The target was a MoaD/ThiS family protein: MMAVHEDSMIKVSVDYVALIADLMSKHREIIELPRGSSVKDLINKLVARSNGLKDILQEIGVIVIVNGLSSKSNKVLNDGDKVVLLPPASGG

The starting antibody Fv, with its heavy (HC) and light (LC) chains each numbered sequentially, was: VH: EVQLVESGGGVVQPGRSLRLSCAASGFALSTAAMHWVRQAPGRGLEWVAVIEVDPDDKHYVDSVKGRFTISRDNSKNTLYLQMNSLRAEDTAVYFCASTFFDEGELSEYWGQGTLVTVSS VL: DIQMTQSPSSLSASVGDRVTITCRASQSVGYNLNWYQQKPGKAPNLLIFAASYLQSGVPSRFSGSGSGTEFTLTISSLQPEDFAAYYCLQNGEDSFTFGQGTRLEIK

Backbone model:
């Protein structure tokens, strides 16, 4: 049974800041996710593509901002959301 | 460049309704999370509500749930707070604020507030 | 709702002092904490976002630290323009919560 339609997917813009941009070798990209996906689902998709991001997440963590708001991992994402990933600041 | 201007405050009796407006200029408010924050005279700040870029994504402080509705009109670039069943404890200066992230920097803008007084 | 408790509620200090304000959350908010300054009759001004990131244009004498449930705002050498009210805000839940505020006064 394959009833997946284009309207069952969302697109989010992900900005990578500071060392995360270096690890991902880009500053921004569009990521497709199933409708109903959370911040956690996005992070899992990205760490599956980047061992460097997986390492940083495990060692120091990653701060996630959605549309200018800091967000929990269970926040549900919507089509057109702008997501920003940045590392925790050191020595602050 | 960026400006937020609140209006619609005034003196109203308990149980009545009032609609606040926040006119935005210098950016499209549909591209940012928009907030209402209030401050009772002589007291601290209280976050009231947010509408996110997705207009169905709205959240409220518990004390106003079911009474207040945040909304926006993209054609007028204006944010609203519909306040129903007003109580004396809703008396405050109401600020609107916008938050967005661009090219690695967070931008946050605030209006100067509009006073709502709920008294009999 | 997450409760945010600031300490102290008020503080008297002299120009040049190091000042520390603490905010404690009733449950973990991760790094989802902002610090604001508010001067009388004015709207609040963002100082620190995401626990420790300095907002553009904010002097480097301001710094933030912490994660989870305990957070600190530090002013390393107090200046005359720093006498104001200070608030933390948790923004890690669907509803957001300010601390009750700290009034910083000149001694």

All structures were computer-generated, and every effect on binding was predicted from them rather than measured.

The first step combined HC T99→I + LC S52→N + LC G92→A. HC T99 had rested against target G68, while LC S52 and LC G92 only grazed target A89 and K72, respectively. The model indicated a greatly weakened interface, so the starting design remained the reference. The variant could not be placed reliably on the target, leaving no contacts to explain the loss.

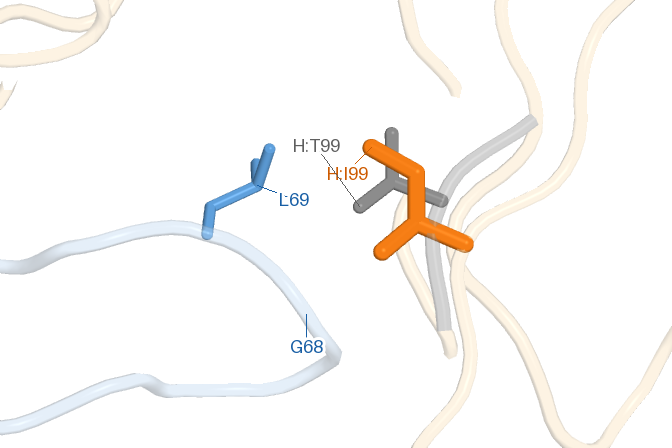
HC T99→I beside target G68 and L69, with the old side chain gray, the new one orange and target residues blue. Only one of the repeated predictions is pictured each time, with dashes for its possible hydrogen bonds; the description keeps to bonds found in a majority of the models.

Next came HC D54→N + HC L106→F + HC S107→K. The aspartate had hydrogen-bonded to target N78, the leucine had brushed target G68, and the serine had made no lasting contact. The set was judged likely to benefit binding and became the reference. HC N54 lost the hydrogen bond, but HC F106 settled against target G68, whose backbone now bonded to HC T99. Glycine leaves its backbone accessible to a flat ring, which may have contributed.

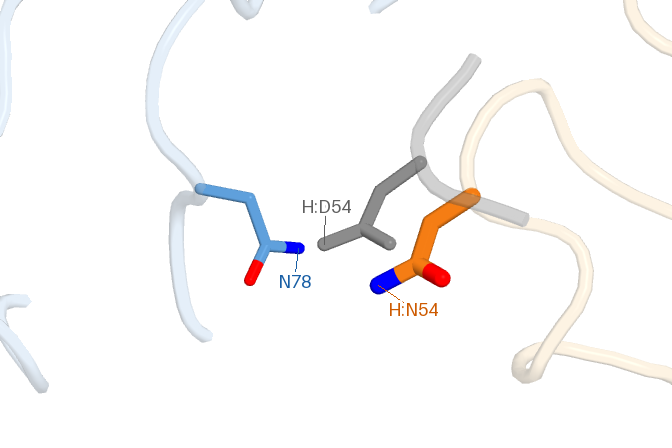
HC D54→N beside target N78.

In LC Y31→H + LC F49→N, the outgoing tyrosine had lain against target I63 and P88, and the framework phenylalanine had skimmed target L86. The pair probably left the antibody binding far less tightly and was dropped. No dependable pose emerged, but smaller, more polar side chains plausibly suited this nonpolar patch poorly.

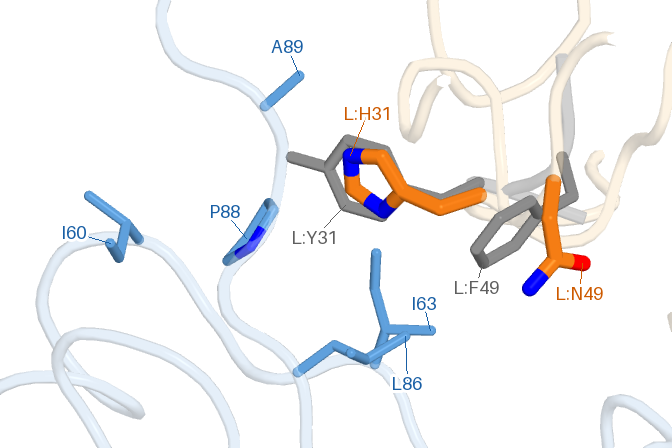
LC Y31→H + LC F49→N among target I60, I63, L86, P88 and A89.

The fourth step was LC Y31→F + LC Y53→D + LC L54→M. LC Y31 had covered target I63 and P88, LC Y53 had lain on target L86 and P87 while hydrogen-bonding to the P87 backbone, and LC L54 had no steady partner. With these changes in place, the antibody was predicted to bind much more loosely, and the reference stood. The new contacts were uncertain, although exchanging a ring for a short, charged group beside leucine and proline was a likely cost.

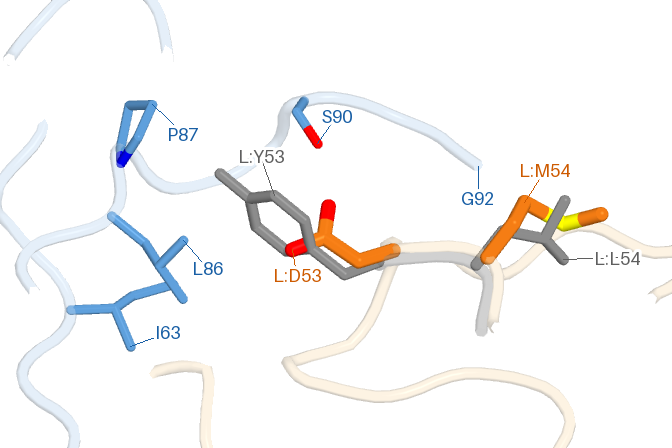
LC Y53→D + LC L54→M, laid onto the earlier design's pose, near target I63, L86 and P87.

HC E52→W + LC G92→Q replaced a glutamate that had leaned on target L69 and formed a salt bridge with target K75, along with a glycine at the edge of target K72. According to the model, the interface weakened sharply, and neither change was kept. No reliable arrangement was found. Tryptophan could not have preserved the charge pair, and its bulk may have added to the penalty.

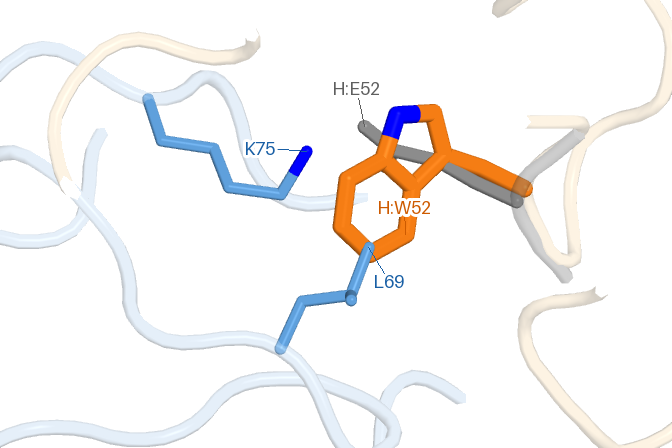
HC E52→W, laid onto the earlier design's pose, beside target L69 and K75.

The sixth step paired HC F101→W + LC G92→E. The phenylalanine, in the third HC loop, had pressed against target V84, and the glycine had scarcely reached target K72. Relative to the reference, the pair was expected to be highly beneficial for binding, and it was carried forward.

HC W101 spread across target V17, I65, V84 and L86, hydrogen-bonded to target D15, and bonded through its backbone to target K82. Indole offers a broad nonpolar face and an NH donor, an apparent match for hydrophobic strand residues bordered by an aspartate. LC E92 also met the oppositely charged target K72, and HC V50 closed on target L69, so the gain may have been shared.

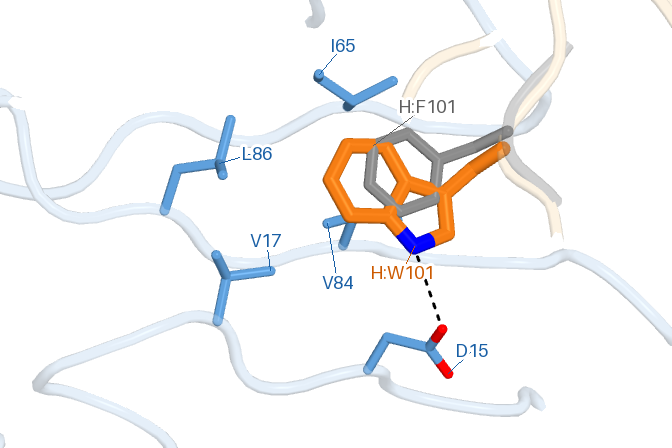
HC F101→W among target D15, V17, I65, V84 and L86.

HC N54→D + HC W101→F then restored two starting residues, replacing an asparagine in faint contact with target N78 and the tryptophan spanning the target's strands. This probably left binding far looser, and the reference was retained. HC D54 regained its hydrogen bond to target N78, but HC F101 merely touched target D15 and V84. The recovered bond apparently could not offset the loss of the indole's reach and donor.

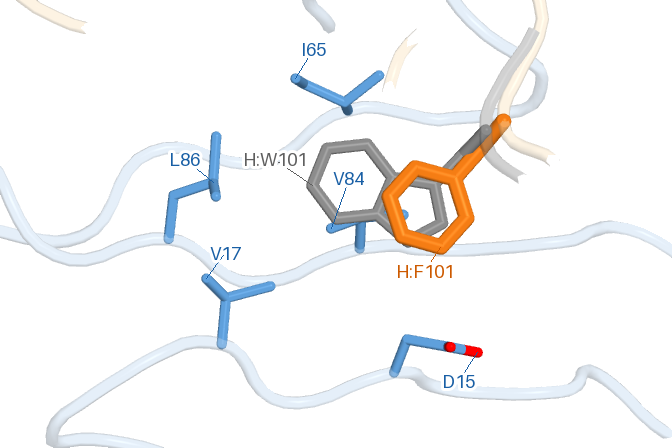
HC W101→F among target D15, V17, I65, V84 and L86.

HC W101→F + LC N91→D replaced the same tryptophan, this time with an asparagine that had grazed target S70. Once both changes were made, predicted binding was looser, and they were set aside. LC D91 formed a hydrogen bond to target S70, while HC F101 held only target V84. Again, a polar bond elsewhere seemed insufficient compensation for the smaller ring.

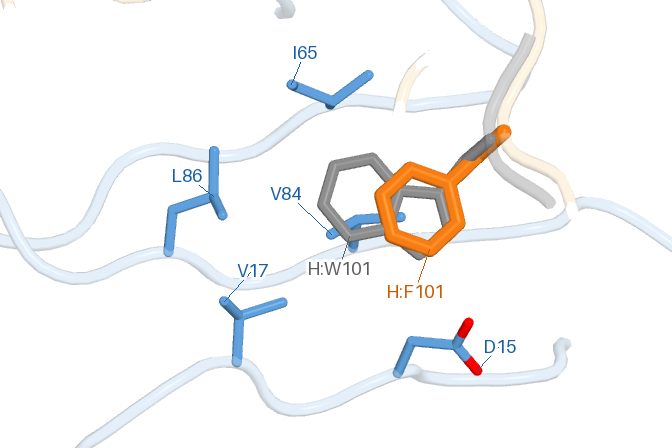
HC W101→F with target D15, V17, I65, V84 and L86.

The ninth step was HC H35→R + HC F106→M + LC F49→V. HC F106 had sat against target G68, while HC H35 and LC F49 had lightly touched target L69 and L86, respectively. The model reported a much weaker interface, and the reference held. HC M106 reached target I65 as well as G68, but the other new residues made only marginal contact. HC V50 left target L69, and the hydrogen bonds from HC T99 to target G68 and from HC W101 to target K82 disappeared, suggesting that the cost lay in unsettling neighbours.

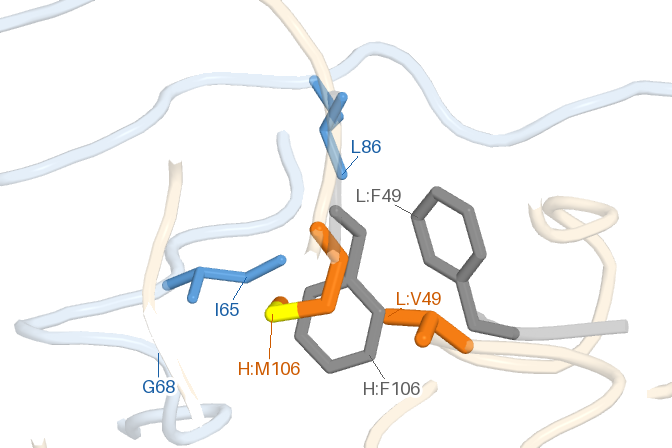
HC F106→M + LC F49→V near target I65, G68 and L86.

HC A33→Y + LC Y31→L + LC A50→V altered three packing residues: HC A33 had met target L69, LC Y31 target I63 and P88, and LC A50 target I63. The combination was judged likely to be very detrimental to binding and was discarded. Without a trustworthy pose, crowding at the two alanine sites and loss of the aromatic ring both remained possible causes.

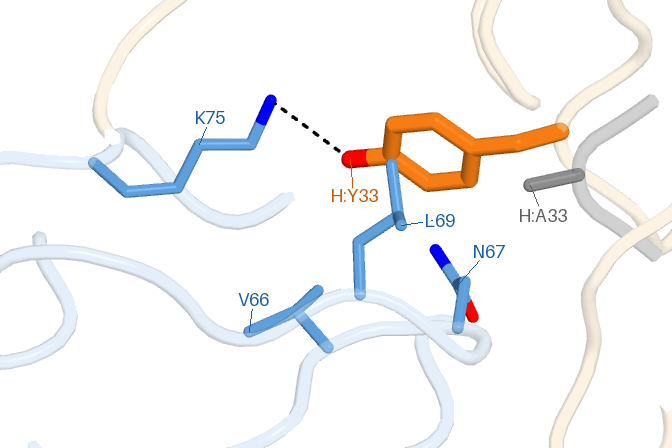
HC A33→Y near target V66, N67, L69 and K75.

HC W101→F + LC Y53→R exchanged the tryptophan on the target's strands and the tyrosine lying along target L86, P87 and A89. The antibody probably bound much less tightly as a result, so the reference stayed. The model settled on no clear complex, perhaps because two neighbouring aromatic contacts had been disturbed together.

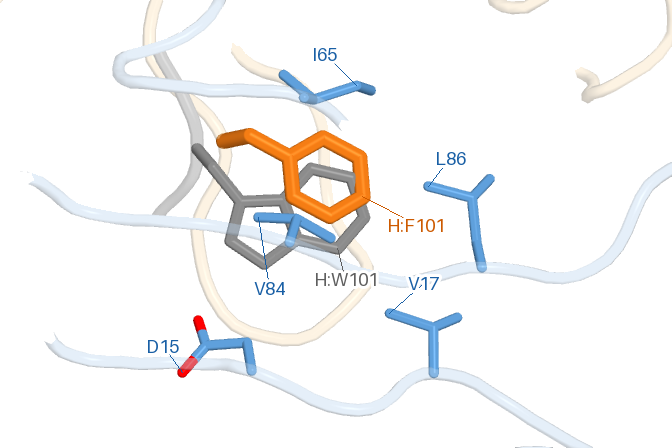
HC W101→F beside target D15, V17, I65, V84 and L86.

The twelfth step was LC F49→Y + LC Y53→V. The phenylalanine had just reached target L86, whereas the tyrosine had covered target L86, P87 and A89 and bonded to the P87 backbone. With the pair installed, modelled binding was far looser, and it was not pursued. LC Y49 only skimmed target I65 and L86, and LC V53 hardly met target L86. Valine was presumably too short to cover the patch, and it had no hydroxyl for the bond.

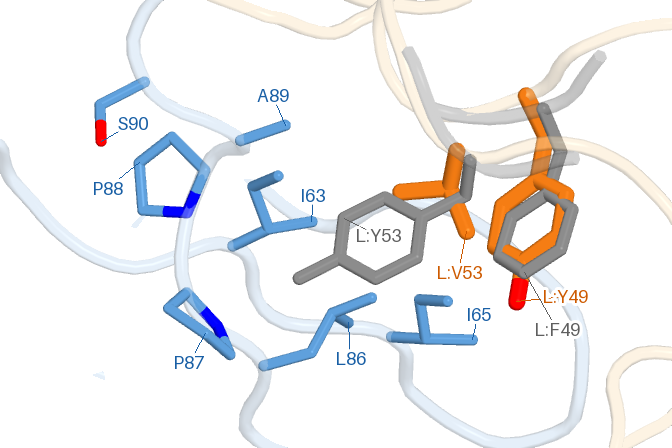
LC F49→Y + LC Y53→V near target I65, L86, P87 and A89.

In HC D57→L + LC F96→H, the aspartate had by then only a glancing contact with target K75, and the phenylalanine had rested on target L69. The model indicated a stronger interface, and this variant became the reference. HC L57 brushed target K75 and N78, LC H96 touched target L69 only lightly, and LC N91 gained a hydrogen bond to target S70. That bond may have helped, but the changed residues' own contacts did not explain the gain.

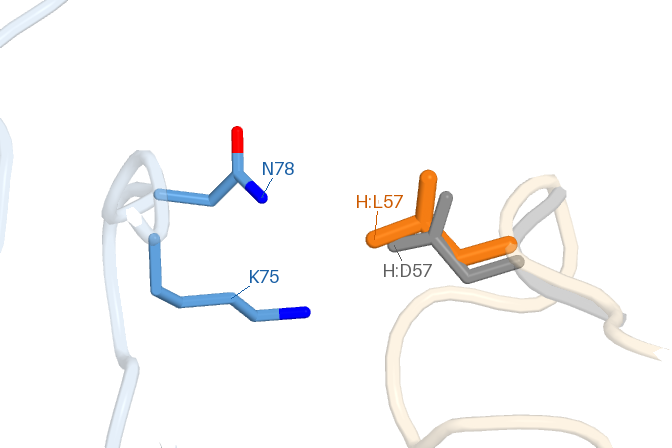
HC D57→L beside target K75 and N78.

HC F100→L + LC Y53→K replaced a ring at the margin of target G68 and the tyrosine engaging target L86 and P87. Against the reference, the pair was expected to harm binding severely and was left behind. Its pose was unresolved, though a flexible, charged lysine seemed a poor substitute for the tyrosine ring on that nonpolar surface.

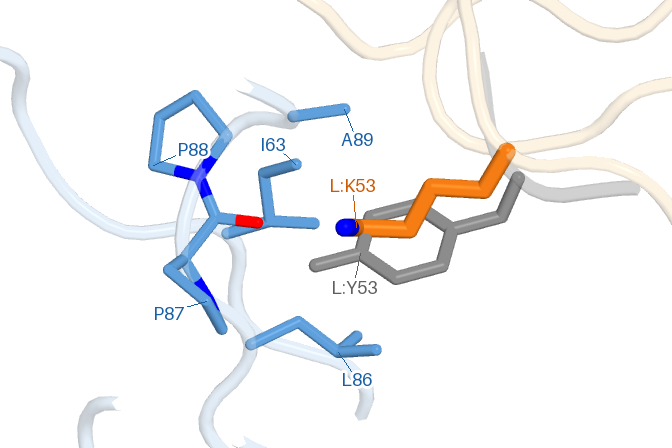
LC Y53→K, laid onto the earlier design's pose, near target I63, L86, P87, P88 and A89.

HC A33→V + HC E52→Y + LC N91→Q followed. Both HC residues had touched target L69, the glutamate had also paired with target K75, and LC N91 had bonded to target S70. These changes probably left the antibody binding far less tightly and were not retained. No credible pose was obtained; crowding around target L69 and removal of the salt bridge were plausible reasons.

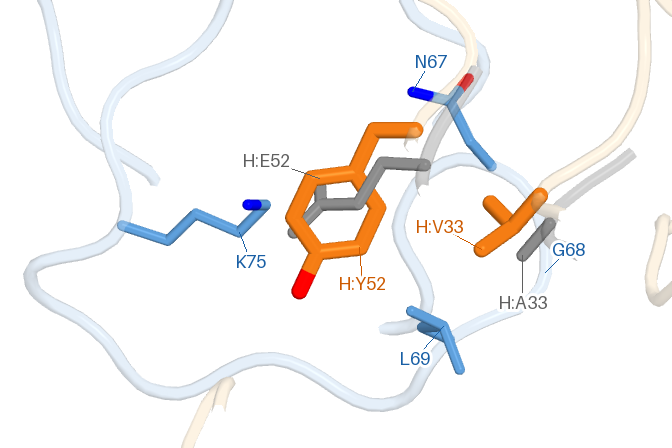
HC A33→V + HC E52→Y near target N67, G68, L69 and K75.

The best design overall came from the thirteenth step and was predicted to bind far better than the start, with a confidently modelled interface. It carried HC D54→N + HC D57→L + HC F101→W + HC L106→F + HC S107→K + LC G92→E + LC F96→H.

Its sequence was: VH: EVQLVESGGGVVQPGRSLRLSCAASGFALSTAAMHWVRQAPGRGLEWVAVIEVNPDLKHYVDSVKGRFTISRDNSKNTLYLQMNSLRAEDTAVYFCASTFWDEGEFKEYWGQGTLVTVSS VL: DIQMTQSPSSLSASVGDRVTITCRASQSVGYNLNWYQQKPGKAPNLLIFAASYLQSGVPSRFSGSGSGTEFTLTISSLQPEDFAAYYCLQNEEDSHTFGQGTRLEIK

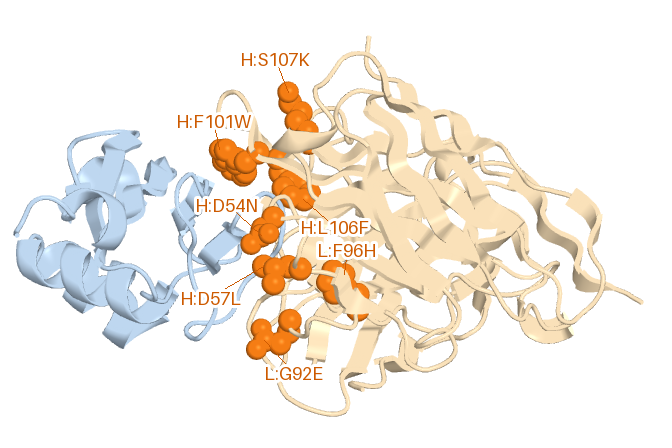
The whole final complex, with the target pale blue, the antibody pale orange and side chains differing from the start as orange spheres.

The predictions favored large aromatic side chains over the target's hydrophobic surface, each also making a hydrogen bond. HC W101 covered target V17, I65, V84 and L86 and bonded to D15. LC Y53 covered target L86 and P87 and bonded to the P87 backbone, while LC Y31 covered target I63 and P88 and bonded to the I60 backbone.

Along the target's N67–S70 loop, the favored design placed HC V53 at N67, HC T99 and the HC F106 ring at G68, compact HC A33 and HC V50 at L69, and the LC N32 and LC N91 amides at S70. Acidic residues met the target's lysines, with HC E52 at K75 and both LC E92 and LC E93 at K72.

The predictions disfavored every combination that shrank HC W101, replaced LC Y31 or LC Y53, enlarged HC A33 or put an aromatic ring in place of HC E52. Because changes always came in groups, these preferences were inferred from recurring patterns rather than isolated effects.